Antibody replacements against a bacterial thioredoxin-like protein

The starting design is an antibody Fv that sits with loops from both chains against a bacterial thioredoxin-like fold domain-containing protein. All structures and outcomes here are computed predictions, not laboratory measurements.

Target sequence: MKIQILGAGCPKCKQLEAHAREAVATKGVEAKIEKVTDIDEIMEMGVMMTPALVIDGEVKSVGKVLTPDQIAAQL

Starting design: VH: QVQLVQSGAEVKKPGASVKVSCKAFGYTFANYYIHWVRQAPGQGLEWVGWIFPSRDTTRYAQKFQGRVTMTRDTSISTAYMELSRLRSDDTAVYYCARSDFYSPEGFDSWGQGTMVTVSS VL: DIQMTQSPSSVSASVGDRVTIACQASQYILDVLNWYQQRPGKAPQLLIYAADELQSGVPSRFSGSGSGTDFTLTINSLQPEDFATYYCQQTLKLPLTFGGGTKLEIK

Folding the sequences together gives this model.
């Protein structure tokens, strides 16, 4: 399972990453969490707003900081 | 305090081009999308495209591809939309609007609109 | 392209009424939906973003709900200034698309 956090390092981006790490730990799944911080790469992925959560190539949220429980429900 | 001010109304003949300007006030111009949205008389809203000024990156709706060019001059906080090979169904009010790449805030500020009339 | 279908296309109501306006996306758009108000001769104004987040300065009688494909704008206790046209918009995928509009008229 691959989890990508898209964003240029804003406070919301850092919070979403922390929530994703908590959700993975709570759920006990094997996942690789990556950050995508380059704006051009983010736009090439078809994402127009940050922060964004992408799980296995599927956009799960944009412009929001999901809670750990909300992210865990997507795992 | 955020304000987008557009250039004045234009009357054009079919086959001509029009260039509309959108000057931004009260925020960091380079960090927000500028969208162009048009509205034909009595009709709904139609997205034309956007420019992200800090990267000079553009995306256009397919129906305008090849006829529209969006540019900016960051030194004067101004975005431009040029539409070529005009036809009568391009008659519309053209709006600029901004949105934030870093937040889900929608198009939170709009220009006053520029009427472009293409007379047959 | 993602088509946005609004219903009804027009509605007549009285001051003080509660009005609901529906918006349906042809594809799943998460909660990436905005609502705009447009008064005659004026630019649209943002009311709601992210399906249910009220824009700063917008009265609390406006609310949004929904996710996925089905969304609703609700206006509680309608005021004279609320008679306008309302548009939904998805911003998840290019091209960005608006609904056809709902004209709210005084009864």
């Amino acid at each position: 399972m691959k989890i990508q956090i898209l964003g240029a390092g804003c406070p919301k981006c850092k919070q979403l990453e922390a929530h994703a790490r908590e959700a993975v730990a709570t759920k006990g799944v094997e996942a690789k969490i990556e950050k995508v911080t380059d704006i051009d790469e983010i736009m090439e992925m078809g994402v127009m707003m940050t922060p964004a959560l992408v799980i296995d190539g599927e956009v799960k949220s944009v412009g929001k900081v999901l809670t750990p429980d909300q992210i865990a429900a997507q795992l | 305090q955020v304000q987008l001010v557009q250039s004045g109304a234009e009357v054009k003949k079919p086959g001509a081009s029009v260039k509309v300007s959108c000057k931004a006030f009260g925020y960091t111009f380079a960090n927000y999308y500028i969208h162009w949205v048009r509205q034909a008389p009595g009709q709904g809203l139609e997205w034309v495209g956007w420019i992200f000024p800090s990267r000079d990156t553009t995306r256009y709706a397919q129906k305008f591809q090849g006829r529209v060019t969006m540019t900016r001059d960051t030194s004067i906080s101004t975005a431009y939309m040029e539409l070529s090979r005009l036809r009568s169904d391009d008659t519309a009010v053209y709006y600029c609007a901004r949105s934030d790449f870093y937040s889900p805030e929608g198009f939170d500020s709009w220009g006053q609109g520029t009427m472009v009339t293409v007379s047959s | 392209d993602i088509q946005m279908t609004q219903s009804p296309s027009s509605v007549s109501a009285s001051v003080g009424d509660r009005v609901t306006i529906a918006c349906q996306a042809s594809q799943y758009i998460l909660d990436v939906l905005n609502w705009y108000q447009q008064r005659p001769g004026k630019a649209p104004q943002l009311l709601i973003y992210a399906a249910d987040e009220l824009q700063s300065g917008v009265p609390s009688r406006f609310s949004g709900s929904g996710s996925g494909t089905d969304f609703t704008l609700t206006i509680n206790s309608l005021q004279p200034e609320d008679f306008a046209t309302y548009y939904c918009q998805q911003t998840l995928k290019l091209p960005l698309t608006f609904g056809g509009g709902t004209k709210l008229e005084i009864k």

Numbering runs sequentially along each chain and follows no antibody scheme. Heavy Tyr33, Phe52 and Phe101 gather around target Met43, while heavy Tyr33 and Phe101 join light Leu94 and Leu96 around target Met48. Nearby, heavy Arg55 and Arg59 form salt bridges with target Asp40 and Glu44, respectively. Along a target strand and the following loop, light Leu30 meets target Lys60 and Ser61, light Val32 and Leu92 cover target Val62, heavy Pro104 rests on target Gly63, and light Asp31 pairs with target Lys64. Each round modifies the parent sequence, meaning the best design so far.

Round 1 puts aspartate in place of heavy Tyr102, glutamate in place of light Asp31 and isoleucine in place of light Thr91, and is predicted to bind worse. In CDR-H3, the aspartate trades glancing contacts for a hydrogen bond to target Thr50, and in CDR-L3 the isoleucine packs against target Met49. The longer glutamate in CDR-L1 still touches target Lys64 but loses the salt bridge. That loss may outweigh the gains, though the three effects cannot be separated.

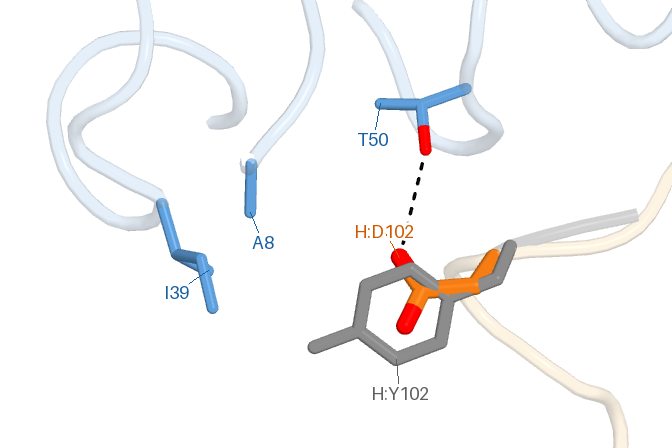
Aspartate in place of heavy Tyr102 near target Ala8, Ile39 and Thr50, with the old side chain gray, the new one orange and target residues blue. Dashes in these pictures mark polar contacts in a single prediction; the text follows the consensus of the predictions, so the two can differ.

Round 2, isoleucine in place of heavy Phe101, scores far below the parent sequence. This CDR-H3 phenylalanine lies against target Ile39, Ile42, Met43, Met48 and Thr50, and its backbone hydrogen-bonds to that threonine. The variant cannot be placed reliably on the target. A smaller, branched side chain probably cannot cover the broad hydrophobic patch as a flat ring does.

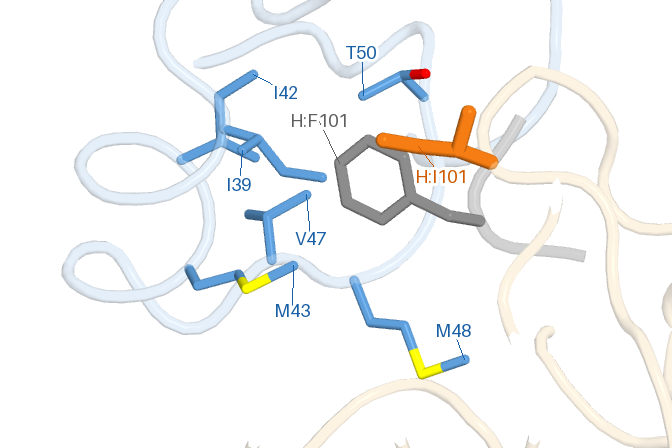
Isoleucine in place of heavy Phe101, with target Ile39, Ile42, Met43, Val47, Met48 and Thr50.

Round 3 combines leucine in place of heavy Tyr102, methionine in place of light Leu30 and leucine in place of light Val32. It comes out far behind in the prediction. The original CDR-L1 pair lies along the target strand from Lys60 to Val62, whereas the tyrosine only grazes the target. Longer side chains may fit that strand poorly, but no dependable complex emerges to show which replacement is responsible.

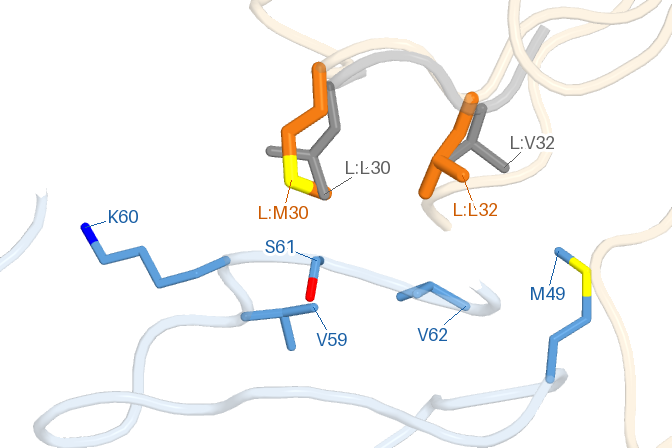
Methionine in place of light Leu30 and leucine in place of light Val32, beside target Met49 and Val59 through Val62.

With tryptophan in place of heavy Phe101, round 4 is predicted to bind more weakly. The larger ring reaches the same target residues, and the bond between its backbone and that of target Thr50 survives, although the second hydrogen bond to that residue changes. The setback is milder than with isoleucine, suggesting a site that prefers an aromatic ring of phenylalanine's size.

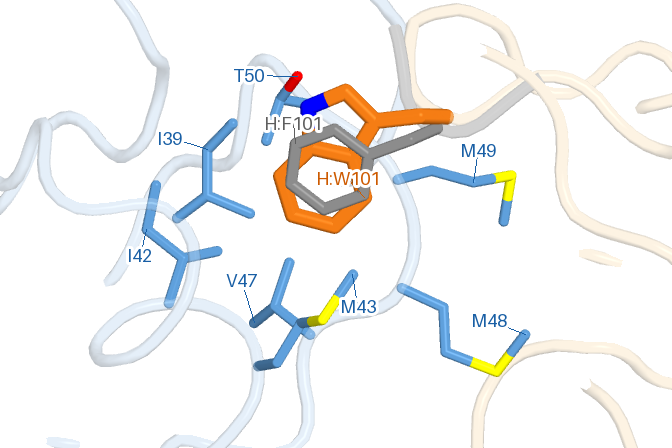
Tryptophan in place of heavy Phe101, among target Ile39, Ile42, Met43 and Val47 through Thr50.

Round 5 introduces lysine in place of heavy Tyr33, tyrosine in place of heavy Arg55 and tyrosine in place of light Leu94. The predicted effect is strongly negative, and the variant's position on the target is uncertain. In the parent sequence, heavy Tyr33 covers target Met43 and Met48 and hydrogen-bonds to the latter's backbone, light Leu94 also touches target Met48, and heavy Arg55 pairs with target Asp40. Disturbing hydrophobic packing and a charge pair together plausibly costs too much.

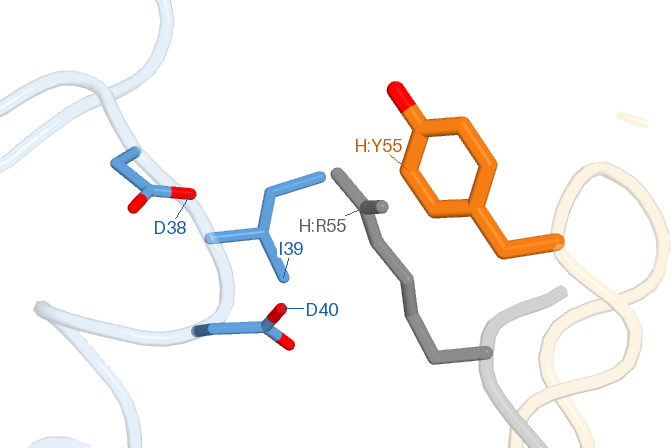
Tyrosine in place of heavy Arg55, near target Asp38, Ile39 and Asp40.

In round 6, lysine in place of heavy Tyr102 scores about level with the parent sequence. The tyrosine skims target Ala8, Ile39 and Thr50, and the lysine skims only the threonine, so this ring appears to contribute little. The starting design remains the parent sequence.

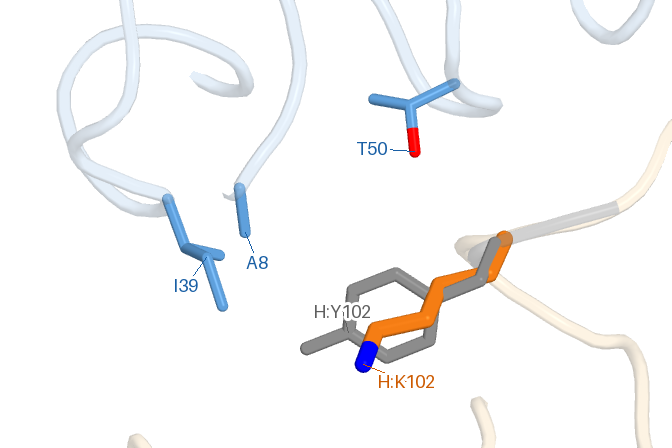
Lysine in place of heavy Tyr102, with target Ala8, Ile39 and Thr50.

Round 7 puts valine in place of heavy Pro104 and is predicted to bind better. Where proline rests only on target Gly63, valine also reaches target Met49 and Val62 and forms a hydrogen bond between its backbone and the glycine's. Proline has no amide hydrogen to donate, so freeing this CDR-H3 backbone position is a likely source of the gain. Light Leu30 loses its contact with target Ser61. The variant becomes the parent sequence.

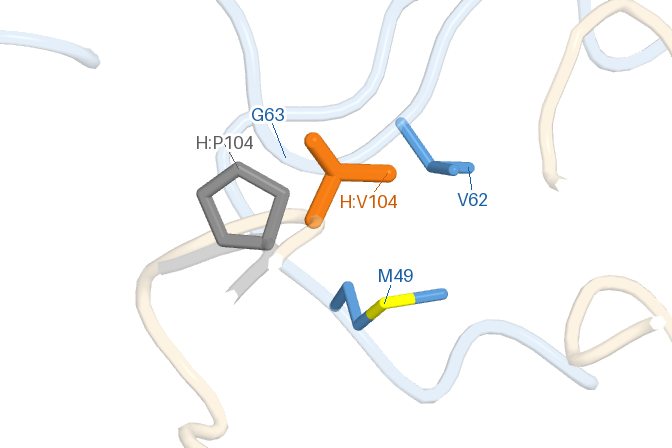
Valine in place of heavy Pro104, beside target Met49, Val62 and Gly63.

Aspartate in place of heavy Asn31, in round 8, leaves the prediction essentially unchanged. Neither residue at this CDR-H1 position makes lasting contact with the target, so the added charge has no evident partner. It is not kept.

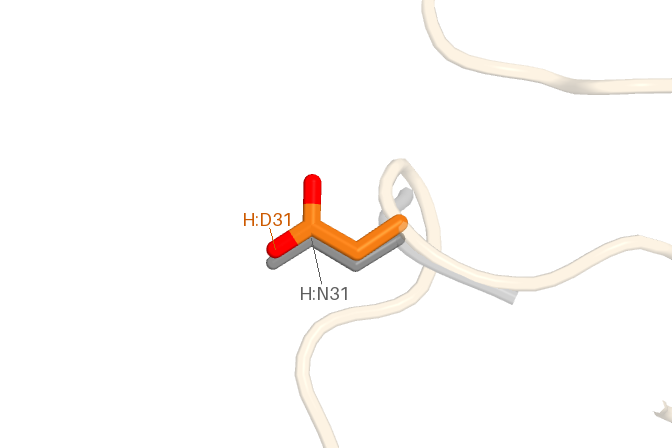
Aspartate in place of heavy Asn31, with no target residue close enough to draw.

Round 9, threonine in place of heavy Ser103, scores far below the parent sequence. Both residues only brush target Lys12, Met49, Thr50 and Gly63, so the contacts do not explain the result. The extra methyl group might disturb the shape of CDR-H3 between its backbone bonds to the target.

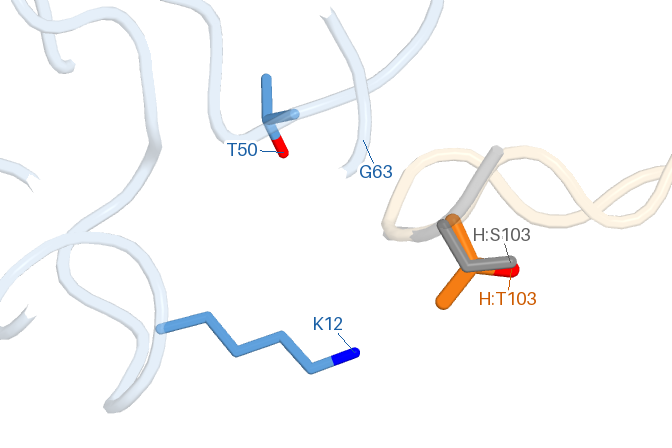
Threonine in place of heavy Ser103, near target Lys12, Thr50 and Gly63.

Round 10 tests tyrosine in place of heavy Arg55 alone, and it comes out behind in the prediction. In the current parent sequence, this CDR-H2 arginine lies against target Ile39 and forms a salt bridge with target Asp40. Neutral tyrosine keeps the packing but loses the bridge. Heavy Phe101 also loses a hydrogen bond to target Thr50, and light Leu30 leaves target Lys60, so the cost may extend beyond the missing charge.

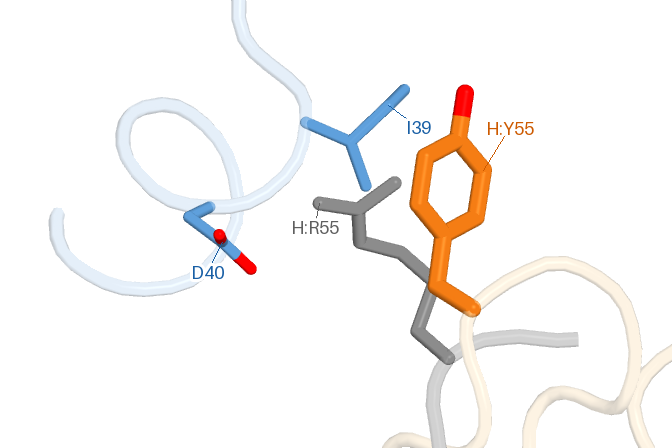
Tyrosine in place of heavy Arg55, beside target Ile39 and Asp40.

Round 11 combines tyrosine in place of heavy Arg55, arginine in place of light Val32 and valine in place of light Leu92. It is predicted to bind far worse and yields no trustworthy arrangement. Both original light residues cover target Val62. Putting a charge beside that hydrophobic side chain while shortening its other partner probably adds to the tyrosine's cost, though neither light replacement is tested alone.

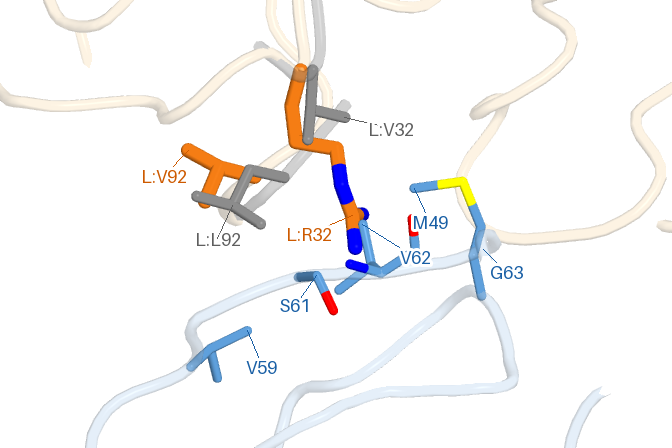
Arginine in place of light Val32 and valine in place of light Leu92, laid onto the earlier design's pose near target Met49, Val59, Ser61, Val62 and Gly63.

For round 12, threonine in place of light Asp31, the predicted effect is strongly negative. The aspartate forms a salt bridge with target Lys64 that neutral threonine cannot supply, and the variant has no reliable placement. Together with the glutamate in round 1, this suggests that both charge and reach matter here.

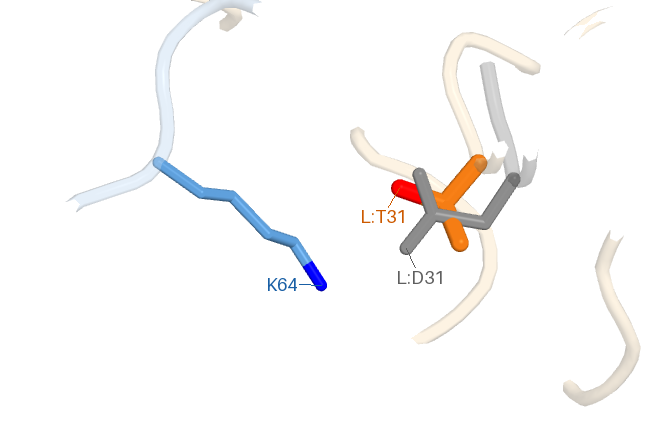
Threonine in place of light Asp31, with target Lys64.

Round 13 puts tryptophan in place of heavy Phe107 and comes out ahead in the prediction. Neither ring steadily touches the target, so direct contacts offer no explanation. A larger ring at the base of CDR-H3 may support the loop or its packing against the light chain. The tryptophan joins heavy Val104 in the parent sequence.

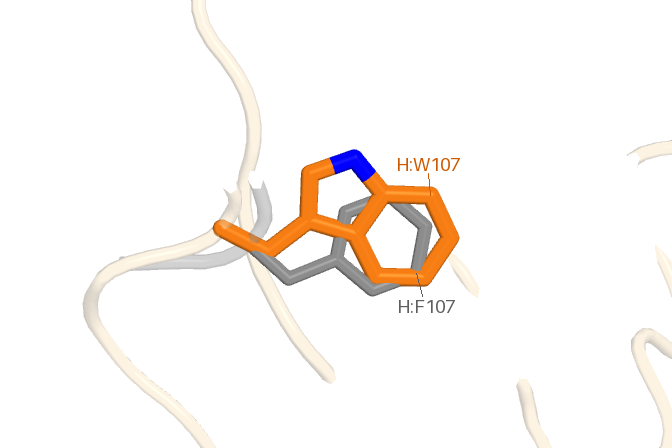
Tryptophan in place of heavy Phe107, with no target residue near enough to show.

Round 14 brings leucine in place of heavy Thr57, aspartate in place of heavy Val104 and lysine in place of heavy Glu105, and is predicted to bind more tightly. In CDR-H2, leucine settles against target Met43, which threonine only grazes, and heavy Trp50 gains contact with target Met48. The aspartate gives up target Val62 but keeps target Met49 and Gly63, including the backbone bond. Neither residue at heavy position 105 holds a target contact. Fuller coverage of the methionines is a plausible cause, but no replacement is isolated. All three carry forward.

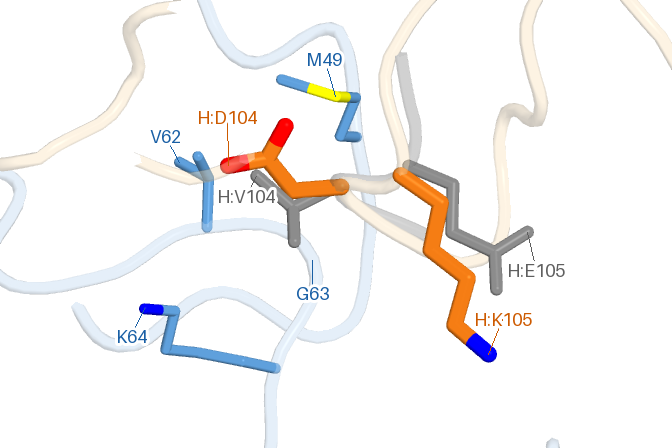
Aspartate in place of heavy Val104 and lysine in place of heavy Glu105, near target Met49, Val62, Gly63 and Lys64.

With lysine in place of heavy Arg55, round 15 scores about the same as the parent sequence. Lysine preserves the salt bridge with target Asp40, and heavy Phe52 picks up the contact with target Ile39 that lysine drops. Set beside the tyrosine result, this points to positive charge as the useful property. Arginine stays.

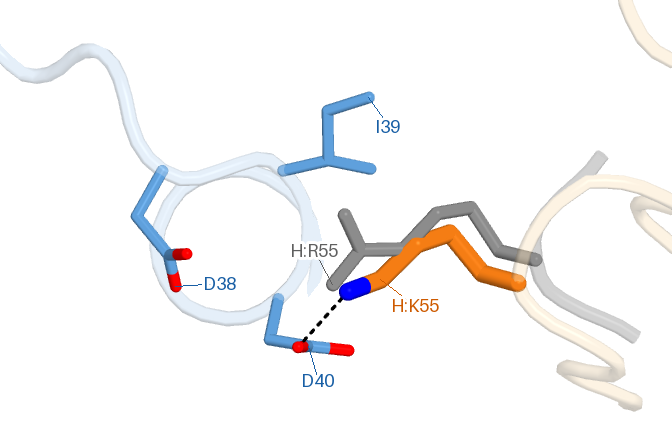
Lysine in place of heavy Arg55, with target Asp38, Ile39 and Asp40.

Round 16, proline in place of heavy Asp104, is predicted to bind far more weakly. Proline still lies against target Met49 and Gly63, but the backbone bond to the glycine disappears. New contacts from heavy Phe52 to target Ile39 and heavy Phe101 to target Ile42 do not compensate. Valine and aspartate differ greatly yet both make that bond and both outscore proline, which supports a role for the backbone amide.

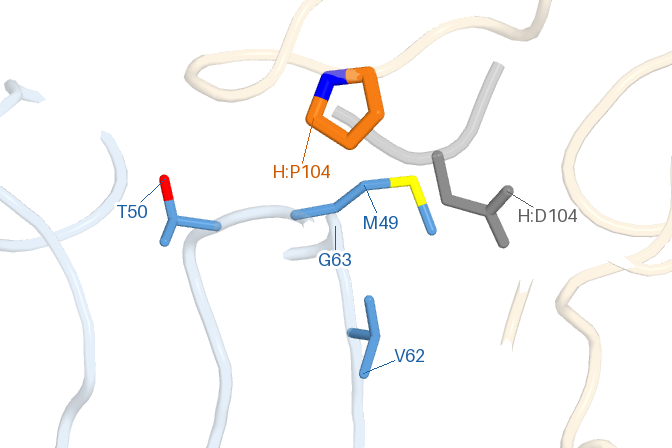
Proline in place of heavy Asp104, beside target Met49, Thr50, Val62 and Gly63.

Round 17 puts alanine in place of heavy Trp50 and comes out far behind in the prediction. The CDR-H2 tryptophan covers target Met43 and Met48, while alanine scarcely reaches the latter. Heavy Phe101 also loses both methionines, and heavy Arg55 loses its salt bridge. Heavy Phe52 and Leu57 gain contacts around target Ile39, suggesting that the interface shifts without the large ring to support it.

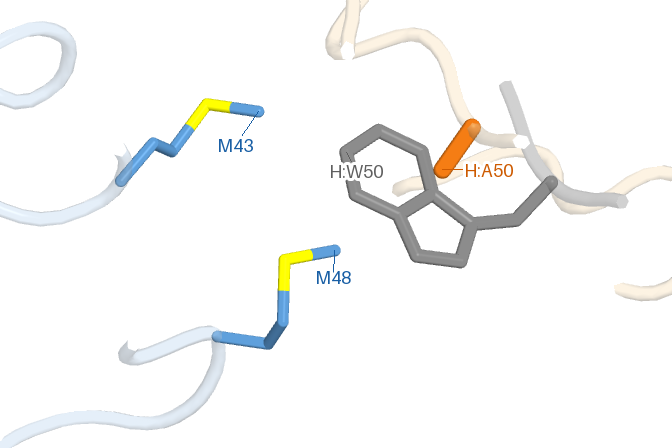
Alanine in place of heavy Trp50, with target Met43 and Met48.

The best design overall is the parent sequence from round 14, which differs from the start by heavy Leu57, Asp104, Lys105 and Trp107. It is predicted to bind far better than the starting design, with a confidently modelled interface.

Final design: VH: QVQLVQSGAEVKKPGASVKVSCKAFGYTFANYYIHWVRQAPGQGLEWVGWIFPSRDLTRYAQKFQGRVTMTRDTSISTAYMELSRLRSDDTAVYYCARSDFYSDKGWDSWGQGTMVTVSS VL: DIQMTQSPSSVSASVGDRVTIACQASQYILDVLNWYQQRPGKAPQLLIYAADELQSGVPSRFSGSGSGTDFTLTINSLQPEDFATYYCQQTLKLPLTFGGGTKLEIK

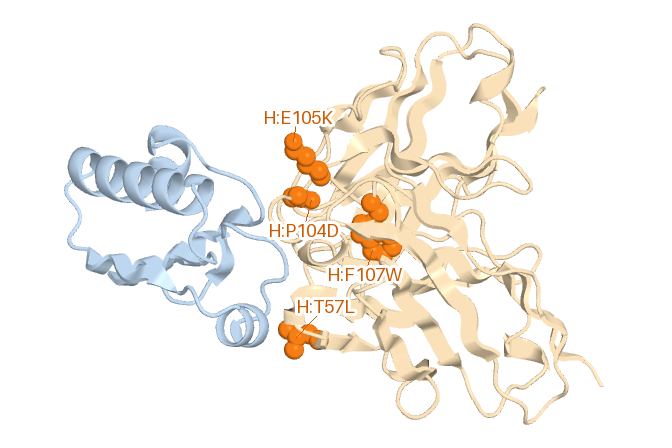
The whole final complex, with the target pale blue, the binder pale orange and side chains that differ from the start as orange spheres.

The predictions favor a binder that surrounds target Met43 and Met48 with aromatic and aliphatic side chains. Heavy Phe101 and Trp50 have the clearest individual support, with heavy Tyr33, Phe52 and Leu57 and light Leu94 and Leu96 completing the patch. Light Val32 and Leu92 give target Val62 a similar hydrophobic cover. Around this packing, the predictions favor arginine or lysine at heavy 55 for target Asp40, aspartate at light 31 for target Lys64, and a free backbone amide at heavy 104 for target Gly63. They also prefer serine at heavy 103 and tryptophan at heavy 107, despite little or no direct contact. The replacements to avoid are proline at heavy 104, threonine at heavy 103, a smaller or larger substitute for heavy Phe101, a small residue at heavy 50, and neutral residues opposite target Asp40 or Lys64.